The starting design is a nanobody set against a lipoyl-binding domain-containing protein from Polycladospora coralii.

Target sequence: MIVRINRIKNSNSRGTIVEVASDYGTIEATWMGEVPDLQKLYDVEFDIPIKLRWGNEIKKSNHNSYSIYSFSESTCLIGKIVSSDRVDNCTLFKIGNSNVLLETIGEVYEAGSMIEVTTPEVLLYNTHV

Starting nanobody: QVKLEESGGGLVQAGGSLRLSCAASGSLGTVGLMGWFRQAPGKEREFVADINLRTGGTYYADSVKGRFTIYRDNYKNTVYLQMNSLKPEDTAVYYCNALDARRGQTYWGQGTQVTVSS

In silico complex, binder last:
Amino acid sequence: MIVRINRIKNSNSRGTIVEVASDYGTIEATWMGEVPDLQKLYDVEFDIPIKLRWGNEIKKSNHNSYSIYSFSESTCLIGKIVSSDRVDNCTLFKIGNSNVLLETIGEVYEAGSMIEVTTPEVLLYNTHV
Amino acid sequence: QVKLEESGGGLVQAGGSLRLSCAASGSLGTVGLMGWFRQAPGKEREFVADINLRTGGTYYADSVKGRFTIYRDNYKNTVYLQMNSLKPEDTAVYYCNALDARRGQTYWGQGTQVTVSS
């Protein structure tokens, strides 16, 4: 996913807190690795560092548009289930053409379903592409 | 190509209100996000607010939350910034911005001056 760095804030134990803009919205996230440059565009991978419970952090969405947005102390991501692997409890989730691997608990929704994912933190990794 | 034209800047007393407008001309194409930045003299340009053109979702800088509202006219390629409870610290040139992250393009307006007197 392509993002622009709108603001560089303080650091946390994992990395640098940034405000990033994408085609799907603007959020606060944790930037992993070397501090990015303001106003620069980066291709990033998203990681959600917690286990997500179906019916709790993950809910069915009635919206058919991809979105990322901040709400209170959390980040919400609206996207589509691509596939799930019951062996390691991972779900491949997409926002536009960008994939995010989710670690999940509980009963999986049907592939192709639109879902809303709520997480207290999103990690960003520069792909250097 | 997208061209952005700001309007609605001016001089206002502290506690007053202004509404900025940003009209986009040309095709927006794959532009997903429009918003506002501001720059006071001797300071770096700072983010103010933006709106997702697909969902209407908004994001605000902490310094303006609760005082500023960004919204879009669904029938025009125009984004508005309603600025209420203005403070002298809000004095800056306000720039409209459009982001087309898919094409790696950022578009800027020429800016509009907002001056808040005490």

Residues are numbered sequentially along each chain, without an antibody numbering scheme. Nothing here has been measured in a lab: every structure and every outcome is a computed prediction.

The nanobody lies across the target's strands and the loop containing Asp23 and Tyr24. From CDR2, Asp50 and Tyr59 hydrogen-bond to target Thr26 and Glu19, while Asn52 and Arg54 reach the loop's backbone. From CDR3, Asn97 hydrogen-bonds to target Arg4, Leu99 rests on target Arg4, Ala21 and Ser22, and the backbone of Ala101 and Arg102 bonds to target Asp23. Framework residues Phe37 and Phe47 cover target Arg4 and Asn6, and Asp62 forms a salt bridge with target Lys9. Each trial mutates the incumbent, meaning the leading design at that point, and is compared with it.

Trial 1 is Thr30Asn/Asp50Asn/Asn52Thr/Arg54Ile. Thr30 grazes target Asp23, and the other three hydrogen-bond to target Thr26 and the loop backbone. Binding-wise, the variant is predicted to be severely impaired. It cannot be placed reliably on the target, so there are no new contacts to read. Disturbing several CDR2 hydrogen bonds together may be the cause, but no one mutation can be blamed.

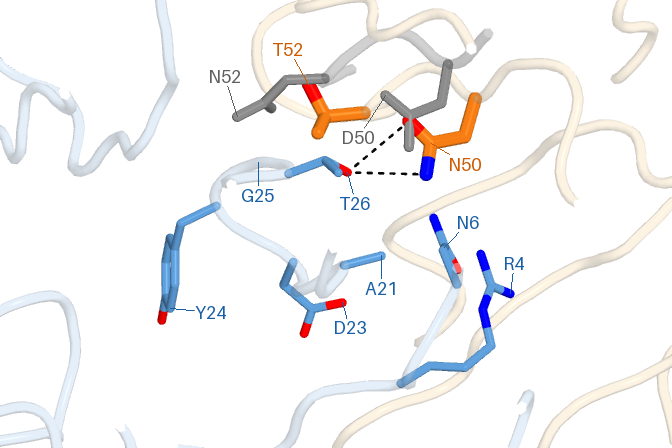
Asp50Asn and Asn52Thr near target Tyr24 and Thr26, with old side chains gray, new ones orange and target residues blue. Here and below, any dashes link polar atoms that lie close in one sampled model; only those that persist from model to model count as bonds in the text.

Trial 2 makes Leu33Gln/Asn52Leu/Arg54Val/Leu99Trp. Leu33 lightly meets target Ala21, Ser22, Gly25 and Thr26, Leu99 lies on the same Ala21 and Ser22, and Asn52 and Arg54 bond to the target loop. Predicted affinity falls sharply, again without a dependable pose. Both leucines face small target residues, where a polar glutamine or a bulky tryptophan might fit poorly, though the CDR2 mutations could also contribute.

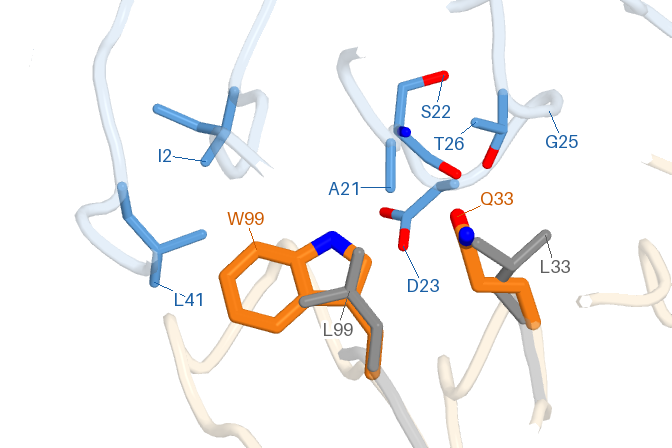
Leu99Trp and Leu33Gln, overlaid on the incumbent's pose, near target Ala21, Ser22 and Gly25.

Trial 3 combines Gly32Ala/Leu33Arg/Gly57Asn/Arg102Glu. Gly32 skims target Asp23, Leu33 skims the patch around target Ala21, Gly57 has no lasting partner, and Arg102 bonds to target Asp23 through its backbone. The modelled binder holds the target far less firmly, and its position is uncertain. A long, charged arginine in place of Leu33 is one suspect, but this trial cannot separate the four.

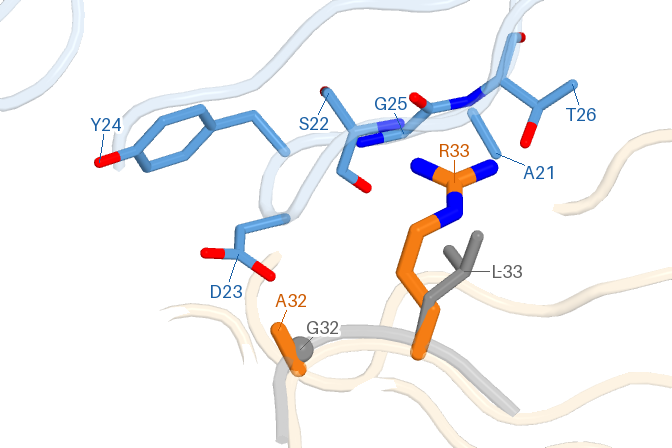
Leu33Arg and Gly32Ala, overlaid on the incumbent's pose, near target Ala21, Asp23 and Gly25.

Trial 4 is Asp50Leu alone, replacing the side chain that hydrogen-bonds to target Thr26. With it in place, predicted binding falls steeply, and no trustworthy complex emerges. Leucine is branched much like aspartate but has no polar atoms, so the likely cost is a greasy group where the target's hydroxyl needs a partner.

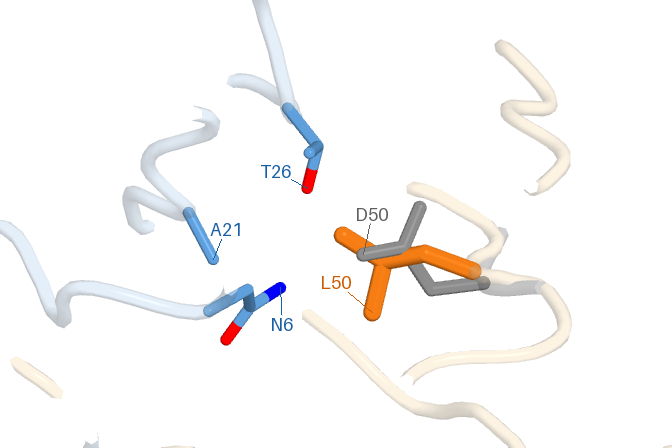
Asp50Leu, overlaid on the incumbent's pose, with target Asn6, Ala21 and Thr26.

Trial 5 tests Gly32Ala by itself, at the glycine that skims target Asp23. The variant shows improved predicted binding and becomes the incumbent. The new methyl group sits against target Asp23, and Phe37 gains contact with target Asn6, although Arg54 loses its bond to the loop. Alanine probably fills a small gap and may also steady CDR1. Notice that this same mutation was part of trial 3, where its companions masked the benefit.

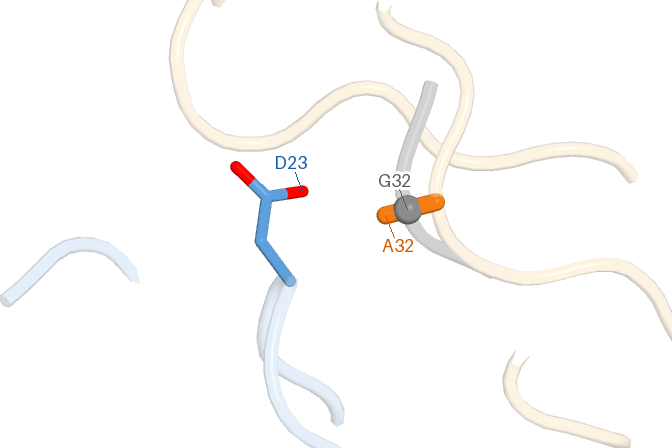
Gly32Ala beside target Asp23.

Trial 6 introduces Gly104Arg in CDR3, where the glycine only brushes target Leu41. The computed affinity rises, and the mutation is carried forward. Arg104 lies along target Ile2 and hydrogen-bonds to the backbone of Val129, the target's terminal residue, while Ala101 gains contact with target Ser22. Arginine seems to suit this spot because its hydrocarbon stem can cover a nonpolar side chain while its tip reaches a polar partner.

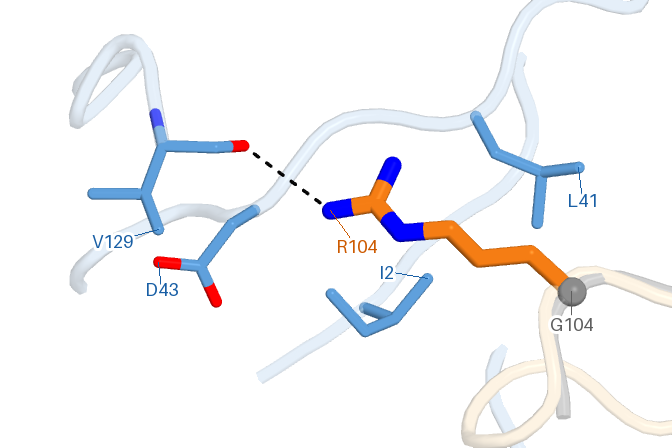
Gly104Arg with target Ile2, Leu41, Asp43 and Val129.

Trial 7 is Arg102Gly. In the incumbent, Arg102 makes both a backbone hydrogen bond and a salt bridge with target Asp23. Binding-wise, the variant is predicted to be essentially unchanged, so it is not kept. Gly102 retains the backbone bond, and Asn52 picks up a bond to the backbone of target Asp23. The salt bridge appears dispensable, as such pairs often are when water competes for them.

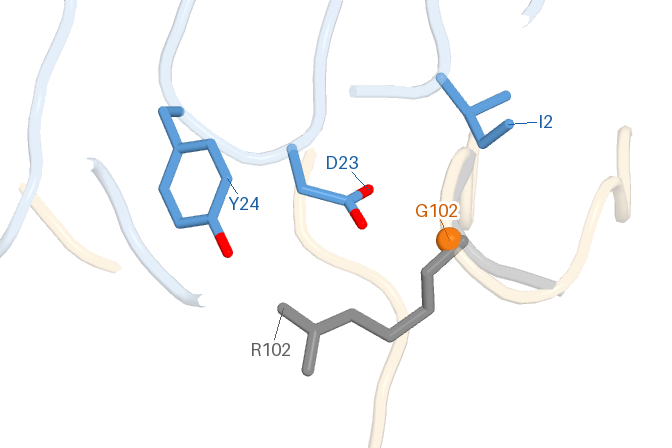
Arg102Gly near target Ile2, Asp23 and Tyr24.

Trial 8 makes Thr55Gln/Tyr59His/Leu99Tyr/Arg104Trp. Thr55 is in faint contact with the target around Tyr66. Tyr59 bonds to target Glu19 and covers Thr26, Ile27 and Ser70; Leu99 rests on target Arg4 and Ala21; and Arg104 spans target Ile2 and Val129. Predicted affinity drops a long way, leaving no credible pose. Three well-engaged side chains change at once, so the loss could come from any or all of them.

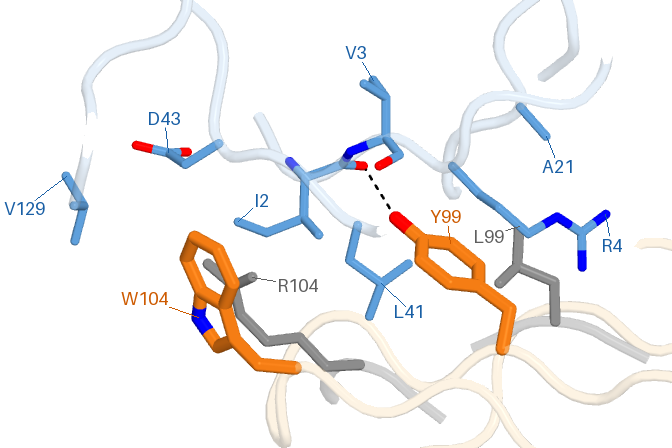
Leu99Tyr and Arg104Trp near target Ile2, Arg4, Ala21 and Val129.

Trial 9 is Thr106Ser, which removes a methyl group from a residue at the fringe of target Arg4. The modelled binder holds the target about as firmly, and the incumbent stays. Ser106 hydrogen-bonds to target Arg4, and Arg104 adds a bond to the backbone of target Leu41. New hydrogen bonds need not bring a net gain, perhaps because they replace equally good bonds to water.

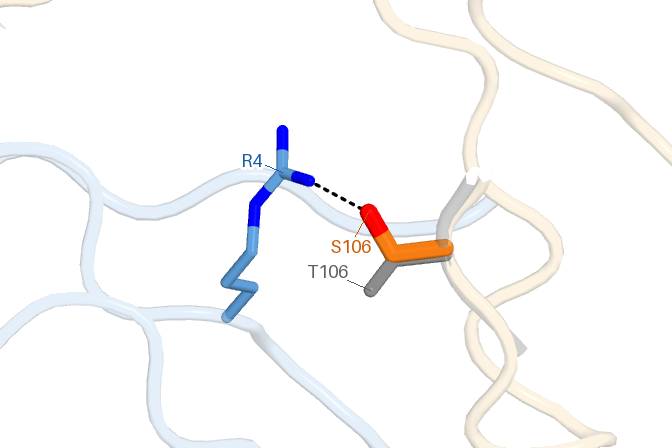
Thr106Ser beside target Arg4.

Trial 10 combines Leu99Phe/Ala101Gly/Gln105Arg/Thr106Asp. Leu99 contacts target Arg4 and Ala21, Ala101 touches target Ile2 and Ser22 and bonds to Asp23, Gln105 has no regular partner, and Thr106 grazes target Arg4. Predicted binding stays level, and none of the set is adopted. Phe99 spreads across the target from Ile2 to Asp23 and Leu41, Gly101 keeps the backbone bond, and Asp106 forms a salt bridge with target Arg4. Tyr59 leaves target Ser70. Gains and losses may cancel, but an aromatic ring at 99 is evidently tolerated in this company.

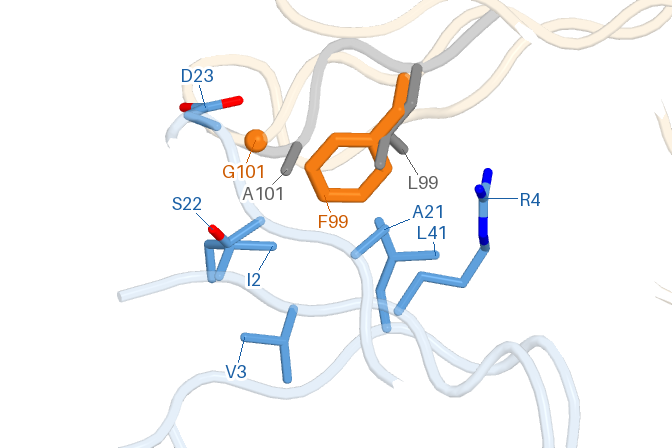
Leu99Phe and Ala101Gly among target Ile2, Arg4, Ala21, Ser22, Asp23 and Leu41.

Trial 11 is Gln105Glu, at a residue with no consistent target contact. The variant shows practically unchanged predicted binding and is set aside. Glu105 finds no partner either, which suggests that its charge is left to the solvent.

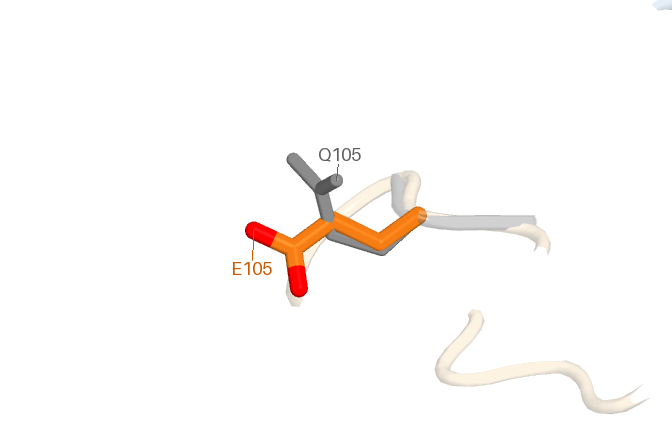
Gln105Glu, with no target residue close enough to be drawn.

Trial 12 makes Asn52Val/Arg54Asn/Ala101Gly/Thr106Ser. Asn52 bonds to the backbone of target Tyr24, Arg54 now only skims that loop, Ala101 meets target Ile2, Ser22 and Asp23, and Thr106 grazes target Arg4. The computed affinity rises, and all four mutations enter the incumbent.

Val52 touches the target loop lightly, Asn54 makes no lasting contact, Gly101 keeps its backbone bond to target Asp23, and Ser106 bonds to target Arg4. Elsewhere Leu33, Leu99 and Arg104 settle against target Gly25, Ser22 and Leu41 respectively. Some contacts go: Asp62 with target Lys9, Tyr59 with target Ser70, and Leu99 with target Arg4. Smaller side chains may let the binder seat more snugly. Thr106Ser made no difference alone, but beyond that the credit cannot be divided.

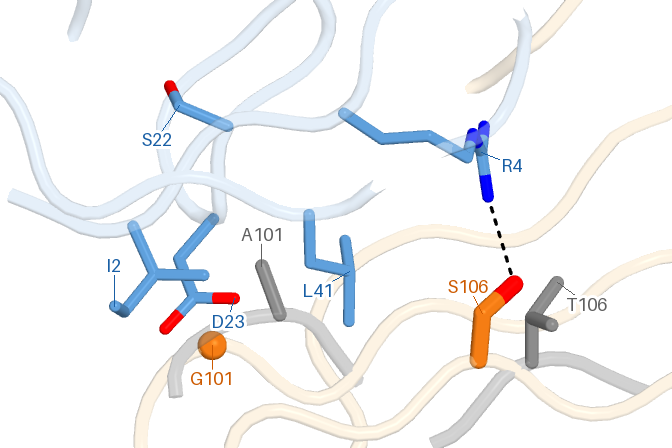
Ala101Gly and Thr106Ser with target Ile2, Arg4, Ser22, Asp23 and Leu41.

Trial 13 is Ala98Val, at a residue in marginal contact with target Arg4. Binding-wise, the prediction is about the same, and Ala98 stays. Valine is just as marginal, so its added bulk probably points away from the target. Leu33 slips off target Ala21 and Gly25 without evident cost.

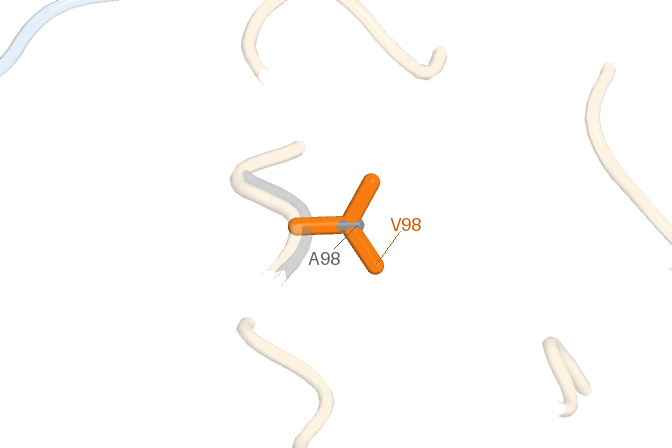
Ala98Val, with no target residue near enough to appear.

Trial 14 tries Gly101Tyr, where the glycine's backbone bonds to target Asp23. Predicted affinity falls heavily. Yet Tyr101 contacts target Ile2, Ala21, Ser22 and Asp23, and hydrogen-bonds to the backbone of Ala21 and Ser22. The clue is in its neighbors: Leu33 loses target Ala21 and Gly25, and Leu99 trades target Ala21 for Arg4, while the bond from 101 to target Asp23 is gone. The ring probably wedges into a space that suits only glycine or alanine. A residue can gain contacts while the interface gets worse.

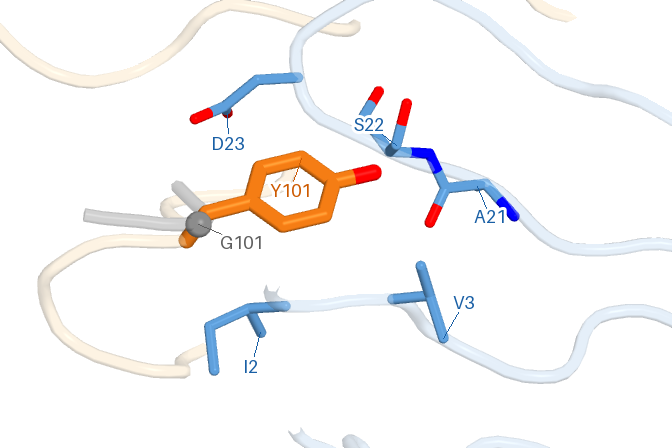
Gly101Tyr with target Ile2, Val3, Ala21, Ser22 and Asp23.

Trial 15 is Arg102Glu, reversing the charge of a residue that by now only brushes target Asp23. The modelled binder holds the target about as firmly, and the incumbent is retained. Glu102 stays at the margin too. Together with Arg102Gly, this suggests that the side chain here matters little, even near an acidic target residue.

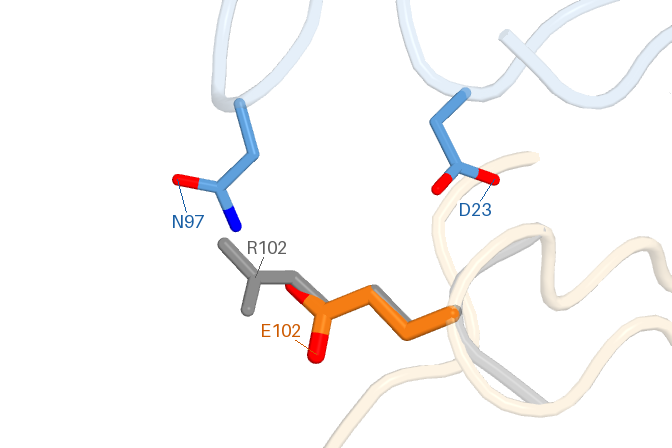
Arg102Glu with the target's Asp23 and Asn97.

Trial 16 combines Leu33Phe/Arg102Glu/Gln105Tyr/Ser106Asn. Leu33 rests on target Ala21 and Gly25, Arg102 and Gln105 skim target Asp23 and Leu41, and Ser106 bonds to target Arg4. With these mutations in place, predicted binding falls markedly. The new residues keep those same partners, and Asn106 also reaches target Leu41. Framework Trp108 loses target Gln39, while Arg45 gains a backbone bond to it. These contacts do not explain so large a drop. Arg102Glu was harmless alone, so the added bulk at the other positions is a reasonable suspect.

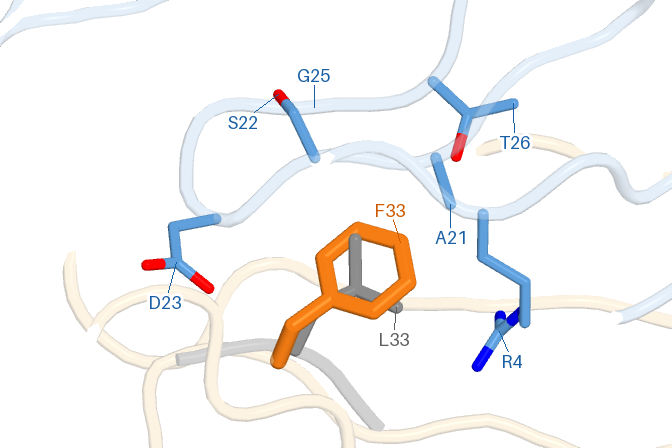
Leu33Phe near target Ala21, Ser22, Gly25 and Thr26.

Trial 17 makes Asp50Asn/Asn97Gln/Ala98Glu/Arg102Leu. Asp50 and Asn97 hydrogen-bond to target Thr26 and Arg4, while Ala98 and Arg102 are peripheral. The variant shows greatly reduced predicted binding and has no reliable pose. Altering both hydrogen-bonding residues is a plausible cause. Asp50Asn also featured in trial 1, but neither trial isolates it.

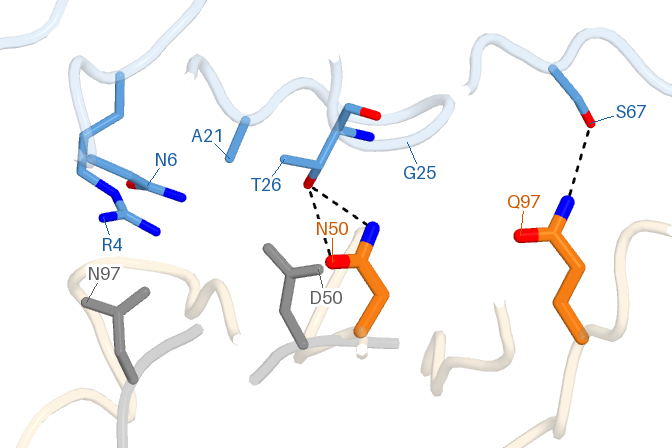
Asp50Asn and Asn97Gln near target Arg4, Asn6 and Thr26.

Trial 18 is Asp50Glu, which keeps the charge of target Thr26's partner and lengthens it by one carbon. The computed affinity falls sharply. Glu50 still bonds to target Thr26, and adds a bond to target Asn6 and a salt bridge with target Arg4. However, Ser106 loses its own bond to that arginine, and Leu33 comes off target Ala21 and Gly25. The longer side chain may shift the binder's seating. Taken with Asp50Leu, this implies that position 50 needs both aspartate's polarity and its short reach.

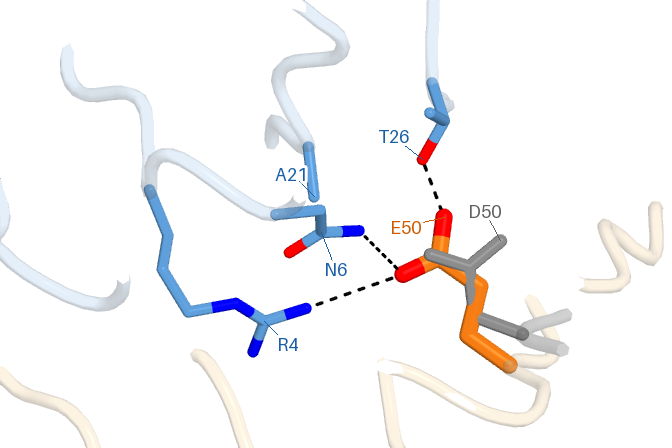
Asp50Glu with target Arg4, Asn6, Ala21 and Thr26.

The best design overall is the one from trial 12, carrying Gly32Ala/Asn52Val/Arg54Asn/Ala101Gly/Gly104Arg/Thr106Ser. It is predicted to bind far better than the starting design, and its interface is modelled with confidence.

Final nanobody: QVKLEESGGGLVQAGGSLRLSCAASGSLGTVALMGWFRQAPGKEREFVADIVLNTGGTYYADSVKGRFTIYRDNYKNTVYLQMNSLKPEDTAVYYCNALDGRRRQSYWGQGTQVTVSS

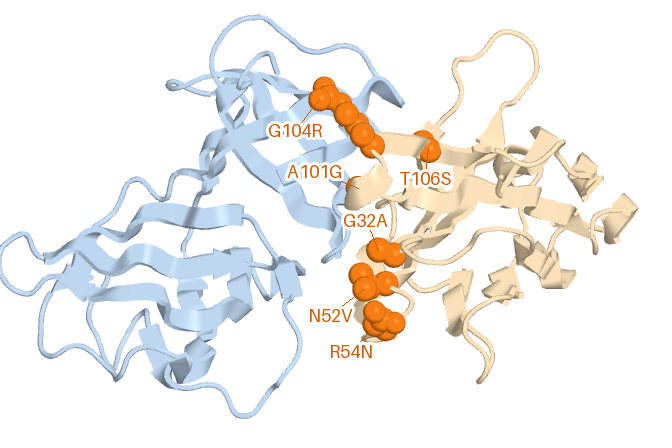
The whole final complex, with the target pale blue, the binder pale orange and the side chains that differ from the start shown as orange spheres.

Against this target, the predictions favor a close fit over the small residues Ala21, Ser22 and Gly25, surrounded by polar contacts of the proper length. On the binder, that means Leu33 and Leu99 over that patch, an alanine at 32 against target Asp23, and a very small residue at 101 whose backbone bonds to the same aspartate. Asp50 serves target Thr26, Tyr59 serves target Glu19, and Asn97 and Ser106 share target Arg4. A long arginine at 104 covers target Ile2 and Leu41 and reaches Val129. Framework Phe37, Phe47 and Trp108 lie over target Arg4, Asn6 and Gln39, though they were never varied.

Positions 98, 102 and 105 tolerate the single mutations tried, and the starting side-chain hydrogen bonds from 52 and 54 appear expendable. The predictions argue against a nonpolar or longer residue at 50, against a large ring at 101 and, less certainly, against replacing Leu33. Extra salt bridges and hydrogen bonds offer little if making them disturbs the fit of the surrounding residues.